The target is an oxygen-insensitive NAD(P)H nitroreductase from Bacteroidota. The site is built mostly from loops, with a few residues from neighbouring strands and helices, and the design facing it is a helical minibinder of 73 residues.

Target sequence: MNLIEILKWRYATKAYNNIKVTEEKVDQILEAINLSASSCGLQSYRVFVVSNPEIQKKLGADSYNGQIHSCSHLLVFAAFTDISSTYIDNYIAMTEKQRGLDAGALSGFRNGLHSYFSAINEEQKALWAAKQAYIALGTALIAAAELKVDATPIEGFNASIIDAVLGLKEKGLHSTVILALGYRDLEKDYMATMKKVRLPINEMITKVY

Starting binder: GIKTLKTIPEFVEYLKEKAGDGPEEINEKAKDIVKRNIGDYEQAKKELSKIIKDPEVIDTAYNYIKKKTIQID

Backbone model:
């Protein structure tokens, strides 16, 4: 199937059966996530993969979204709460090393990043980081669909509970969106046979010549 | 009045206070109404008015339940 066909095939799955996604397929989705584009390449988020049913139940305790505990694997996208000077320096050093450059070769880029993040407050940094996690989520949705793995991206959860259960605050992280992975239950999923609704393309898109 | 509701148990207690007997049943019915009408506030409000009389309580319930059911569609 081509990309458009897989995007028509997927939807926010409402009910999962008990079939588990193989670790091989989960690993391919995780590799796609790590290859996701991010602003300045900073990858200001981390992903937690949860497949322990007792932990999944805790993560979903204060949510109306049952997929959190019924899915095969739950991916928690956690964004940085700060973009620290140390993180920037480590990122630049890693980039210099991986590209075979001398230490300091990217000092202009490093200084630009420091100037940018020193000029914005903590809330702005957290919002900036959350946007990057959402790009990675978009990549995960496509990767899952290409593998014919059903996926439900969820915003309706209690972030304080997820952050506490996974110890995210101590790691400088905040849960921003989660993704349930599994296989649709055709008998229980009331949306499985419904047409995907989108705007007419000429209302969504304006070409400027 | 305006109250910050942080958890589903707090919301159910709010329903007991503002909507009366059977707050768990009201919560389940309201949850189903909101989930069926995501993105159609006026239709959700119309259906909610059949189980909750106070317009302020209707608005609070809709917004709270929507927050706890949001998925990316």
């Amino acid at each position: 199937m081509n990309l458009i066909e897989i995007l028509k095939w997927r939807y926010a799955t409402k009910a999962y059966n008990n079939i588990k996604v193989t670790e091989e397929k989960v690993d391919q989705i995780l590799e796609a996530i790590n290859l996701s584009a991010s602003s300045c390449g900073l990858q200001s988020y981390r992903v937690f993969v949860v497949s322990n049913p007792e932990i999944q139940k805790k993560l979903g305790a204060d949510s109306y979204n049952g997929q959190i505990h019924s899915c095969s694997h739950l991916l928690v996208f956690a964004a940085f709460t700060d973009i620290s000077s140390t993180y920037i320096d480590n990122y630049i050093a890693m980039t210099e090393k991986q590209r075979g450059l001398d230490a300091g070769a990217l000092s202009g880029f490093r200084n630009g990043l420091h100037s940018y993040f020193s000029a914005i407050n903590e809330e702005q940094k957290a919002l900036w980081a959350a946007k990057q996690a959402y790009i990675a989520l978009g990549t995960a949705l496509i990767a899952a669909a290409e593998l014919k793995v059903d996926a439900t991206p969820i915003e309706g959860f209690n972030a304080s509970i997820i952050d506490a259960v996974l110890g995210l605050k101590e790691k400088g992280l905040h849960s921003t969106v989660i993704l349930a992975l599994g296989y649709r239950d055709l008998e229980k999923d009331y949306m499985a046979t419904m047409k995907k609704v989108r705007l007419p393309i000429n209302e969504m898109i304006t070409k400027v010549y | 009045g305006i109250k910050t509701l942080k958890t589903i148990p707090e919301f159910v207690e709010y329903l007991k206070e503002k909507a009366g007997d059977g707050p768990e049943e009201i919560n389940e019915k309201a949850k189903d109404i909101v989930k069926r009408n995501i993105g159609d506030y006026e239709q959700a409000k119309k259906e909610l008015s059949k189980i909750i009389k106070d317009p302020e309580v209707i608005d609070t319930a809709y917004n709270y339940i929507k927050k706890k059911t949001i998925q990316i569609d």

At the start, the binder's first, second and fourth helices gather around target Y64, while its C-terminal tail runs along target P153 to G156. All structures and binding effects here are computed from a model's assessment of the interface, not measured. Each mutant is built on the incumbent, the best design so far, and compared with it. Edits always refer to binder positions.

## Mutant 1: K68T, T69H, D73M

With K68T, T69H and D73M, the binder is predicted to bind much more weakly. In the incumbent, K68 forms a salt bridge with target D62 and a main-chain hydrogen bond with target Y64, against which both K68 and T69 rest. Binder D73 only grazes the target. The mutant cannot be placed reliably, but threonine lacks lysine's charge and reach, so a lost salt bridge is one plausible cause.

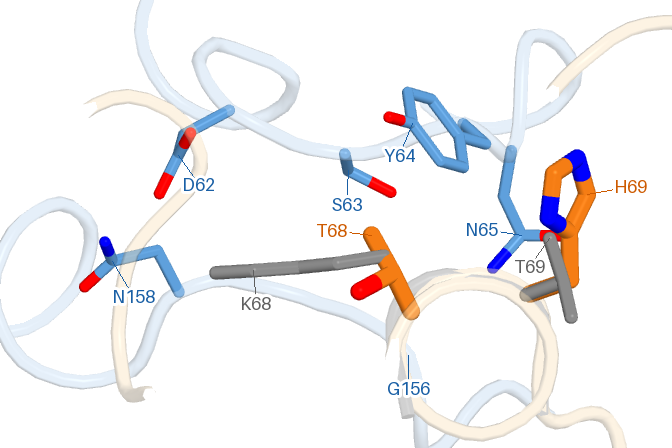
K68T and T69H near target D62, Y64 and N65, with old side chains in gray, new ones in orange and target residues in blue. Each close-up shows one of several predicted models, with close polar atoms joined by dashes; the discussion ignores those that don't recur across predictions.

## Mutant 2: K67S, Q71Y

The pairing of K67S and Q71Y is predicted to bind more weakly. Binder K67 is peripheral, whereas Q71 hydrogen-bonds to target K14, N65 and Q67. A bulky tyrosine would probably struggle to replace an amide that both donates and accepts hydrogen bonds, though the new arrangement is too uncertain to check.

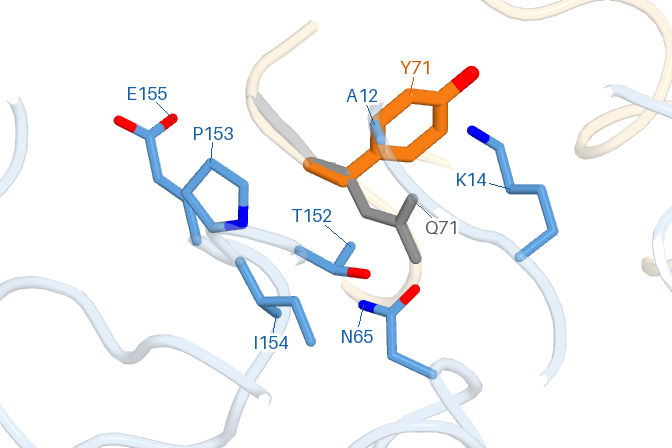
Q71Y with target K14, N65, T152 and I154.

## Mutant 3: N27L, I72K

N27L and I72K give a mutant predicted to bind more weakly, with no dependable placement on the target. Leucine cannot reproduce the side-chain hydrogen bond from N27 to target Y64. Lysine puts a charge where I72 lies against target P153 and E155, so either edit could be responsible.

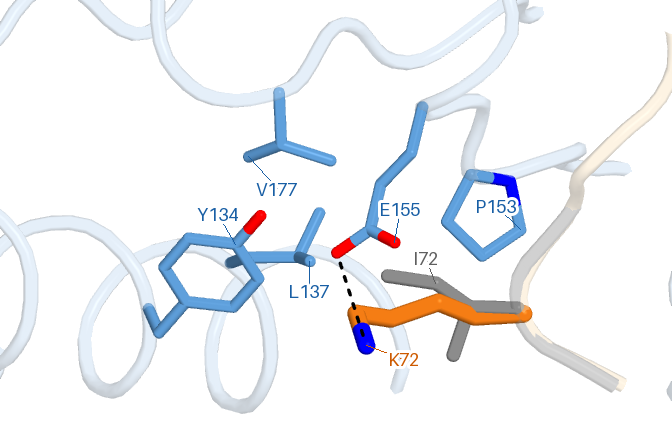
I72K among target Y134, L137, P153 and E155.

## Mutant 4: I8N, K35W, I65L

Carrying I8N, K35W and I65L, this mutant is predicted to bind far more weakly. All three original residues meet target Y64: the isoleucines press against it, and K35 hydrogen-bonds to its backbone. The new contacts are unresolved, but reshaping several sides of the tyrosine's cradle at once may spoil the fit.

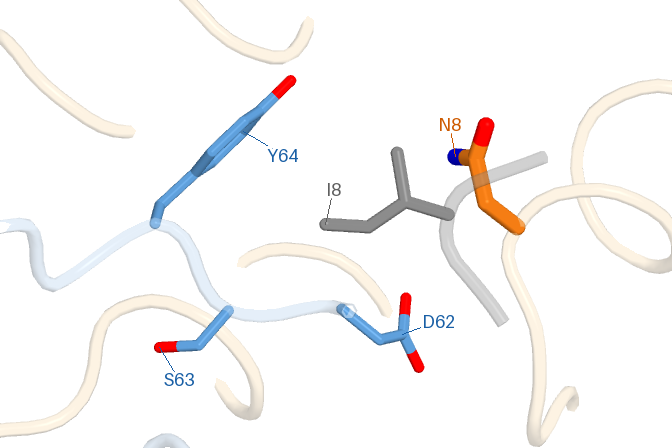
I8N beside target D62, S63 and Y64.

## Mutant 5: K35L, I72N

After K35L and I72N, the binder is predicted to bind more weakly. Leucine has no side-chain donor to replace the bond from K35 to target Y64's backbone, and asparagine offers target P153 less nonpolar surface than I72 does. Both explanations are inferences, since the modelled complex is unreliable.

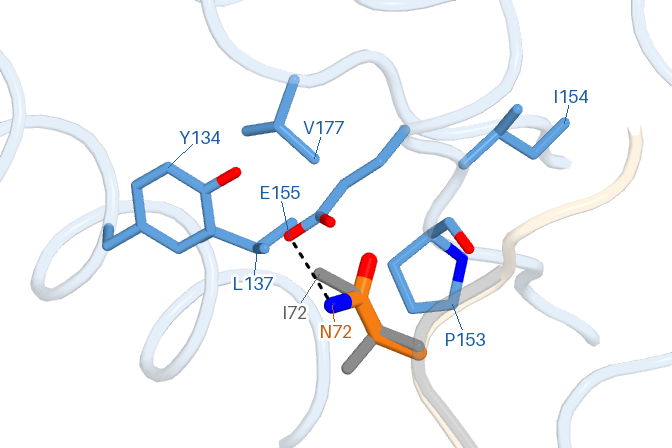
I72N among target Y134, L137, P153 and E155.

## Mutant 6: I8V, I72T

I8V with I72T is predicted to bind much more weakly. Binder I8 lies across target D62, S63 and Y64, while I72 covers target P153. Both replacements keep a branched shape but are smaller, which may loosen two separate patches together. There is no trustworthy structure to confirm this, and the starting design remains the incumbent.

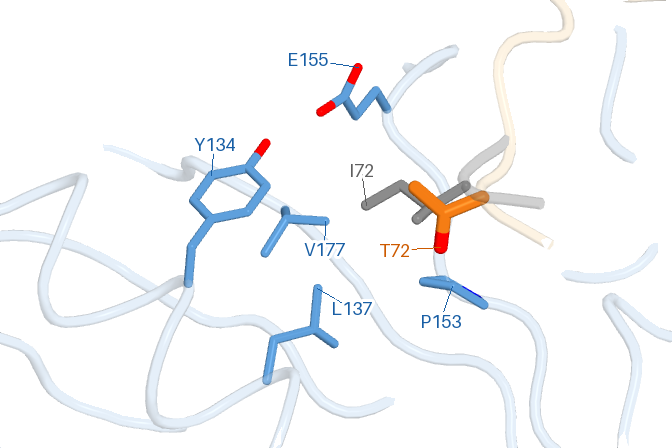
I72T with target Y134, L137, P153 and E155.

## Mutant 7: K31A, T69S

With K31A and T69S, the design is predicted to bind more tightly. A31 still sits against target Y64, while S69 only brushes the residue that T69 leaned on. Elsewhere, binder R36 settles against target Y190, and the binder's own Y64 meets target Y64. Smaller side chains may let the helices seat better around the tyrosine. Both edits are carried forward.

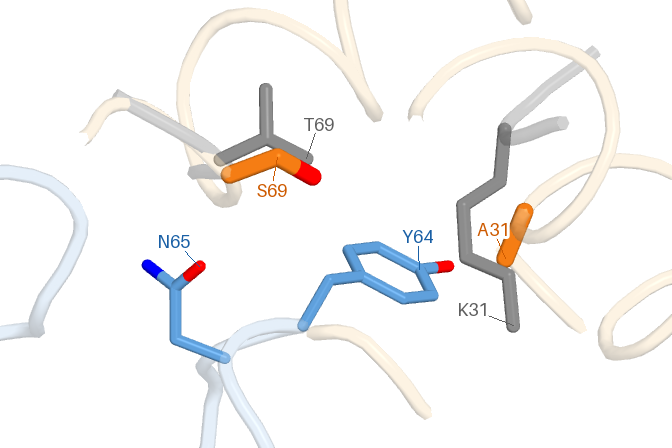
T69S and K31A beside target Y64 and N65.

## Mutant 8: K35Q, E47Q

Adding K35Q and E47Q yields a binder predicted to bind more tightly. Q35 keeps lysine's hydrogen bond to the backbone of target Y64, and its own backbone now bonds to target Y190. Binder position 47 has no lasting target contact before or after. That makes K35Q the likelier contributor, although it is not tested alone. Both edits join the incumbent.

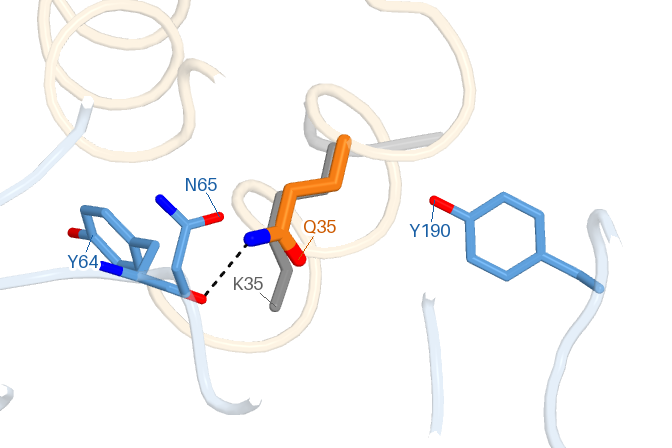
K35Q with target Y64, N65 and Y190.

## Mutant 9: T7I, F11M

The mutant with T7I and F11M is predicted to bind far more weakly. Locally little changes: I7 gives up a faint contact with target D62, and M11 skims target Y64 as F11 does. Elsewhere, despite some new hydrogen bonds, the backbones of binder I8 and Q35 lose their bonds to target D62 and Y190, and binder D73 loses a salt bridge to target K14. These edge positions may help hold other residues in place.

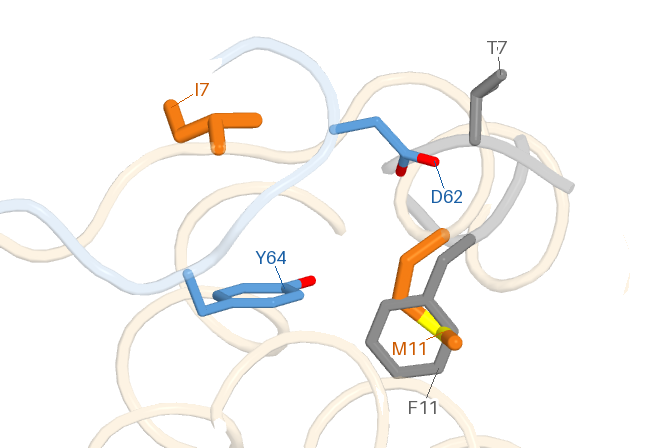
F11M and T7I near target D62 and Y64.

## Mutant 10: P9A, Y64V, I70H

Together, P9A, Y64V and I70H make a design predicted to bind more tightly. H70 preserves the main-chain hydrogen bonds to target E155 and G156 and adds a side-chain bond to E155, which isoleucine cannot offer a carboxylate. Binder position 9 stays off the interface, and V64 makes only light contact where the larger tyrosine rested on target Y64.

Binder T7 also closes on target D62, while Q71 loses its packing against target N65 and D73 its salt bridge to target K14. The histidine is an appealing explanation, but its share cannot be separated. All three edits are kept.

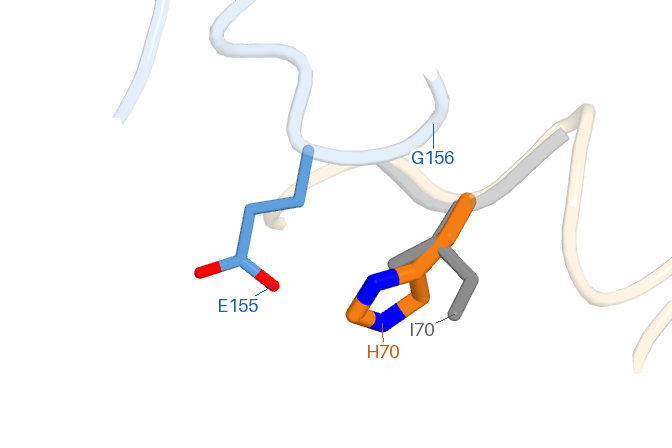
I70H beside target E155 and G156.

## Mutant 11: I8V, I65H

With I8V and I65H, the binder is predicted to bind much more weakly. H65 stays against target Y64 and adds a hydrogen bond to it, but V8 loses the hold that I8 has on target D62 to Y64. Binder T7 and N27 also lose contacts with this loop. New contacts from binder Q35, S69 and H70 apparently do not compensate.

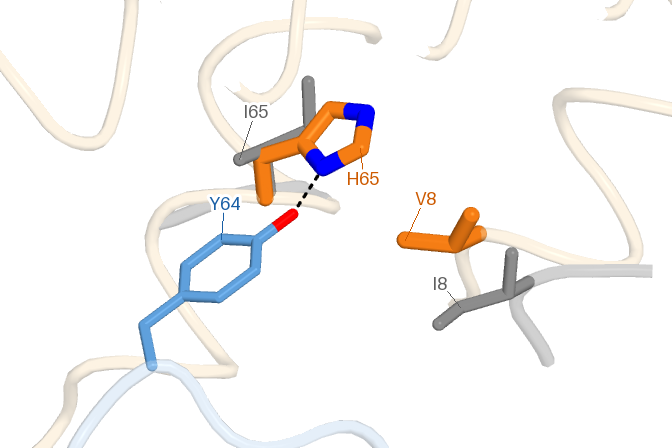
I8V and I65H around target Y64, with the old binder laid onto the new pose.

## Mutant 12: I65Y, I72W

The combination of I65Y and I72W is predicted to bind far more weakly. Y65 still meets target Y64. W72 retains the isoleucine's contacts, reaches target Y134, L137 and L141, and hydrogen-bonds to target E155. The contacts do not explain the result, though two large rings may be hard to accommodate.

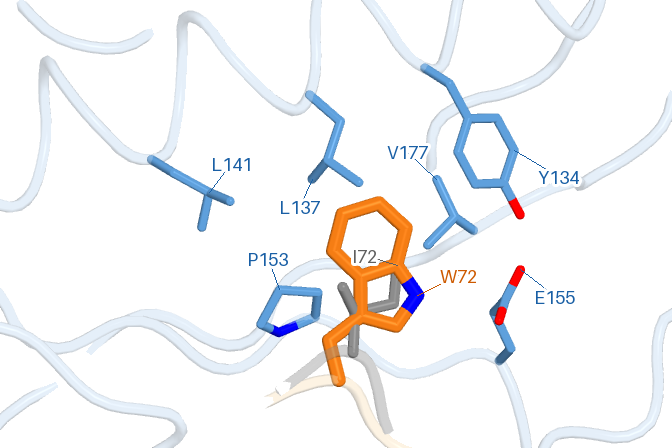
I72W among target Y134, L137, L141, P153 and E155.

## Mutant 13: Q35F, R36E, I72W

Q35F, R36E and I72W produce a mutant predicted to bind much more weakly. W72 makes the same broad contacts as before. F35 touches target Y64 but loses the hydrogen bonds of Q35, and E36 lets go of target Y190. Tryptophan is common to this mutant and the previous one, which casts suspicion on it, but the losses on the second helix could suffice here.

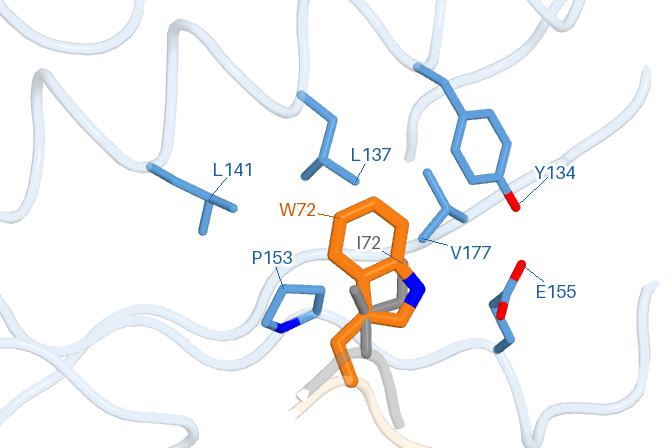
I72W with target Y134, L137, L141, P153 and V177.

## Mutant 14: I8Q, I65M

After I8Q and I65M, the design is predicted to bind far more weakly. Q8 keeps the backbone hydrogen bond to target D62 and the contact with target Y64, but no longer fits against D62 and S63. M65 still touches the tyrosine. Flexible side chains may support this loop less well than stiff, branched isoleucines.

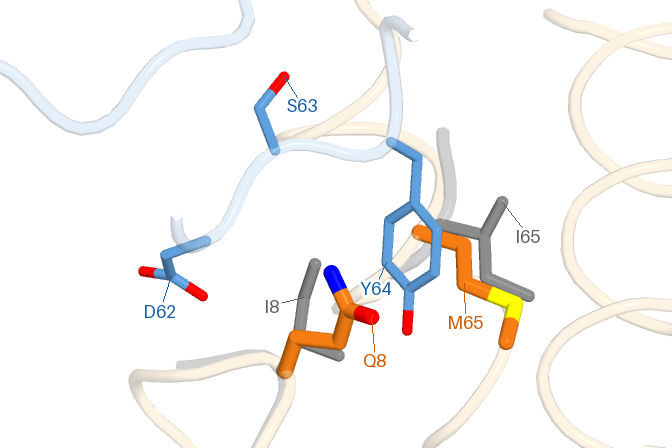
I8Q and I65M beside target D62, S63 and Y64.

## Mutant 15: I8V, A31E, Q71N

The mutant bearing I8V, A31E and Q71N is predicted to bind much more weakly. Its contacts say little about why: V8 loses touch with target S63, E31 still meets target Y64, and N71 keeps the glutamine's partners. A charge beside the tyrosine, or shorter reach at binder positions 8 and 71, may carry a cost.

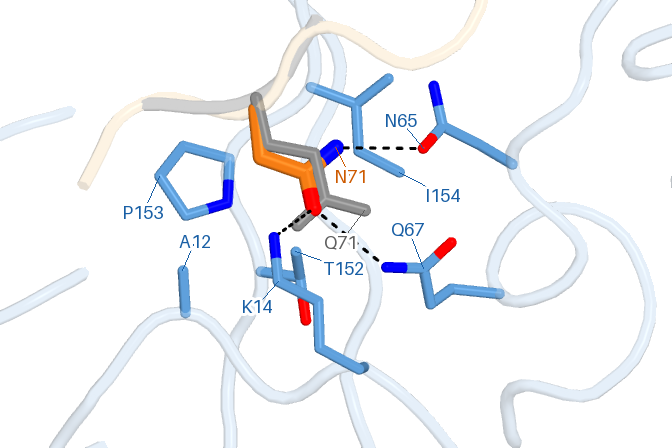
Q71N with target K14, N65, Q67 and T152.

## What this target wants

The best design is mutant 10, which carries P9A, K31A, K35Q, E47Q, Y64V, T69S and I70H and is predicted to bind much more tightly than the start.

Final binder: GIKTLKTIAEFVEYLKEKAGDGPEEINEKAADIVQRNIGDYEQAKKQLSKIIKDPEVIDTAYNVIKKKSHQID

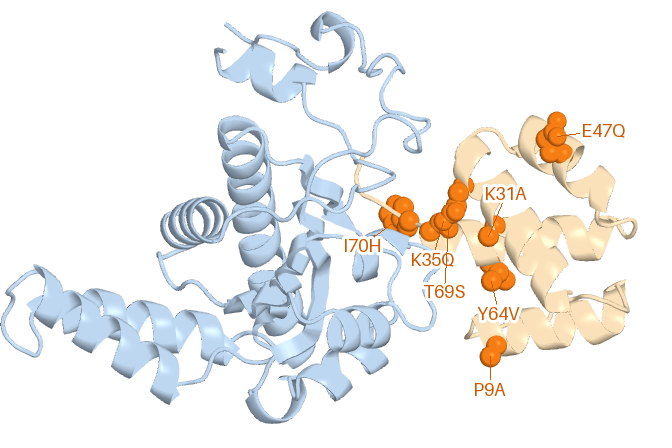
The final complex, with the target in pale blue, the binder in pale orange and side chains that differ from the start as orange spheres.

The predictions favor a close cradle around target Y64 and its loop. On the binder, that means isoleucines at 8 and 65, small residues at 31 and 69, and hydrogen-bonding amides at 27 and 35. Binder K68 supplies a positive charge for target D62, and R36 rests on target Y190.

They also favor a tail whose backbone pairs with target P153, E155 and G156. Here binder H70 offers E155 a polar partner, Q71 bonds to target K14, N65 and Q67, and I72 gives P153 a medium-sized nonpolar neighbour.

Every mutant combines edits, so lessons about single positions are tentative. Still, the predictions argue against shrinking I8 or making it polar, replacing T7 and F11 together, putting hydrophobic residues at 35, swapping out Q71, or making 72 polar or bulky. At this site, touching more of the target does not by itself bring tighter predicted binding.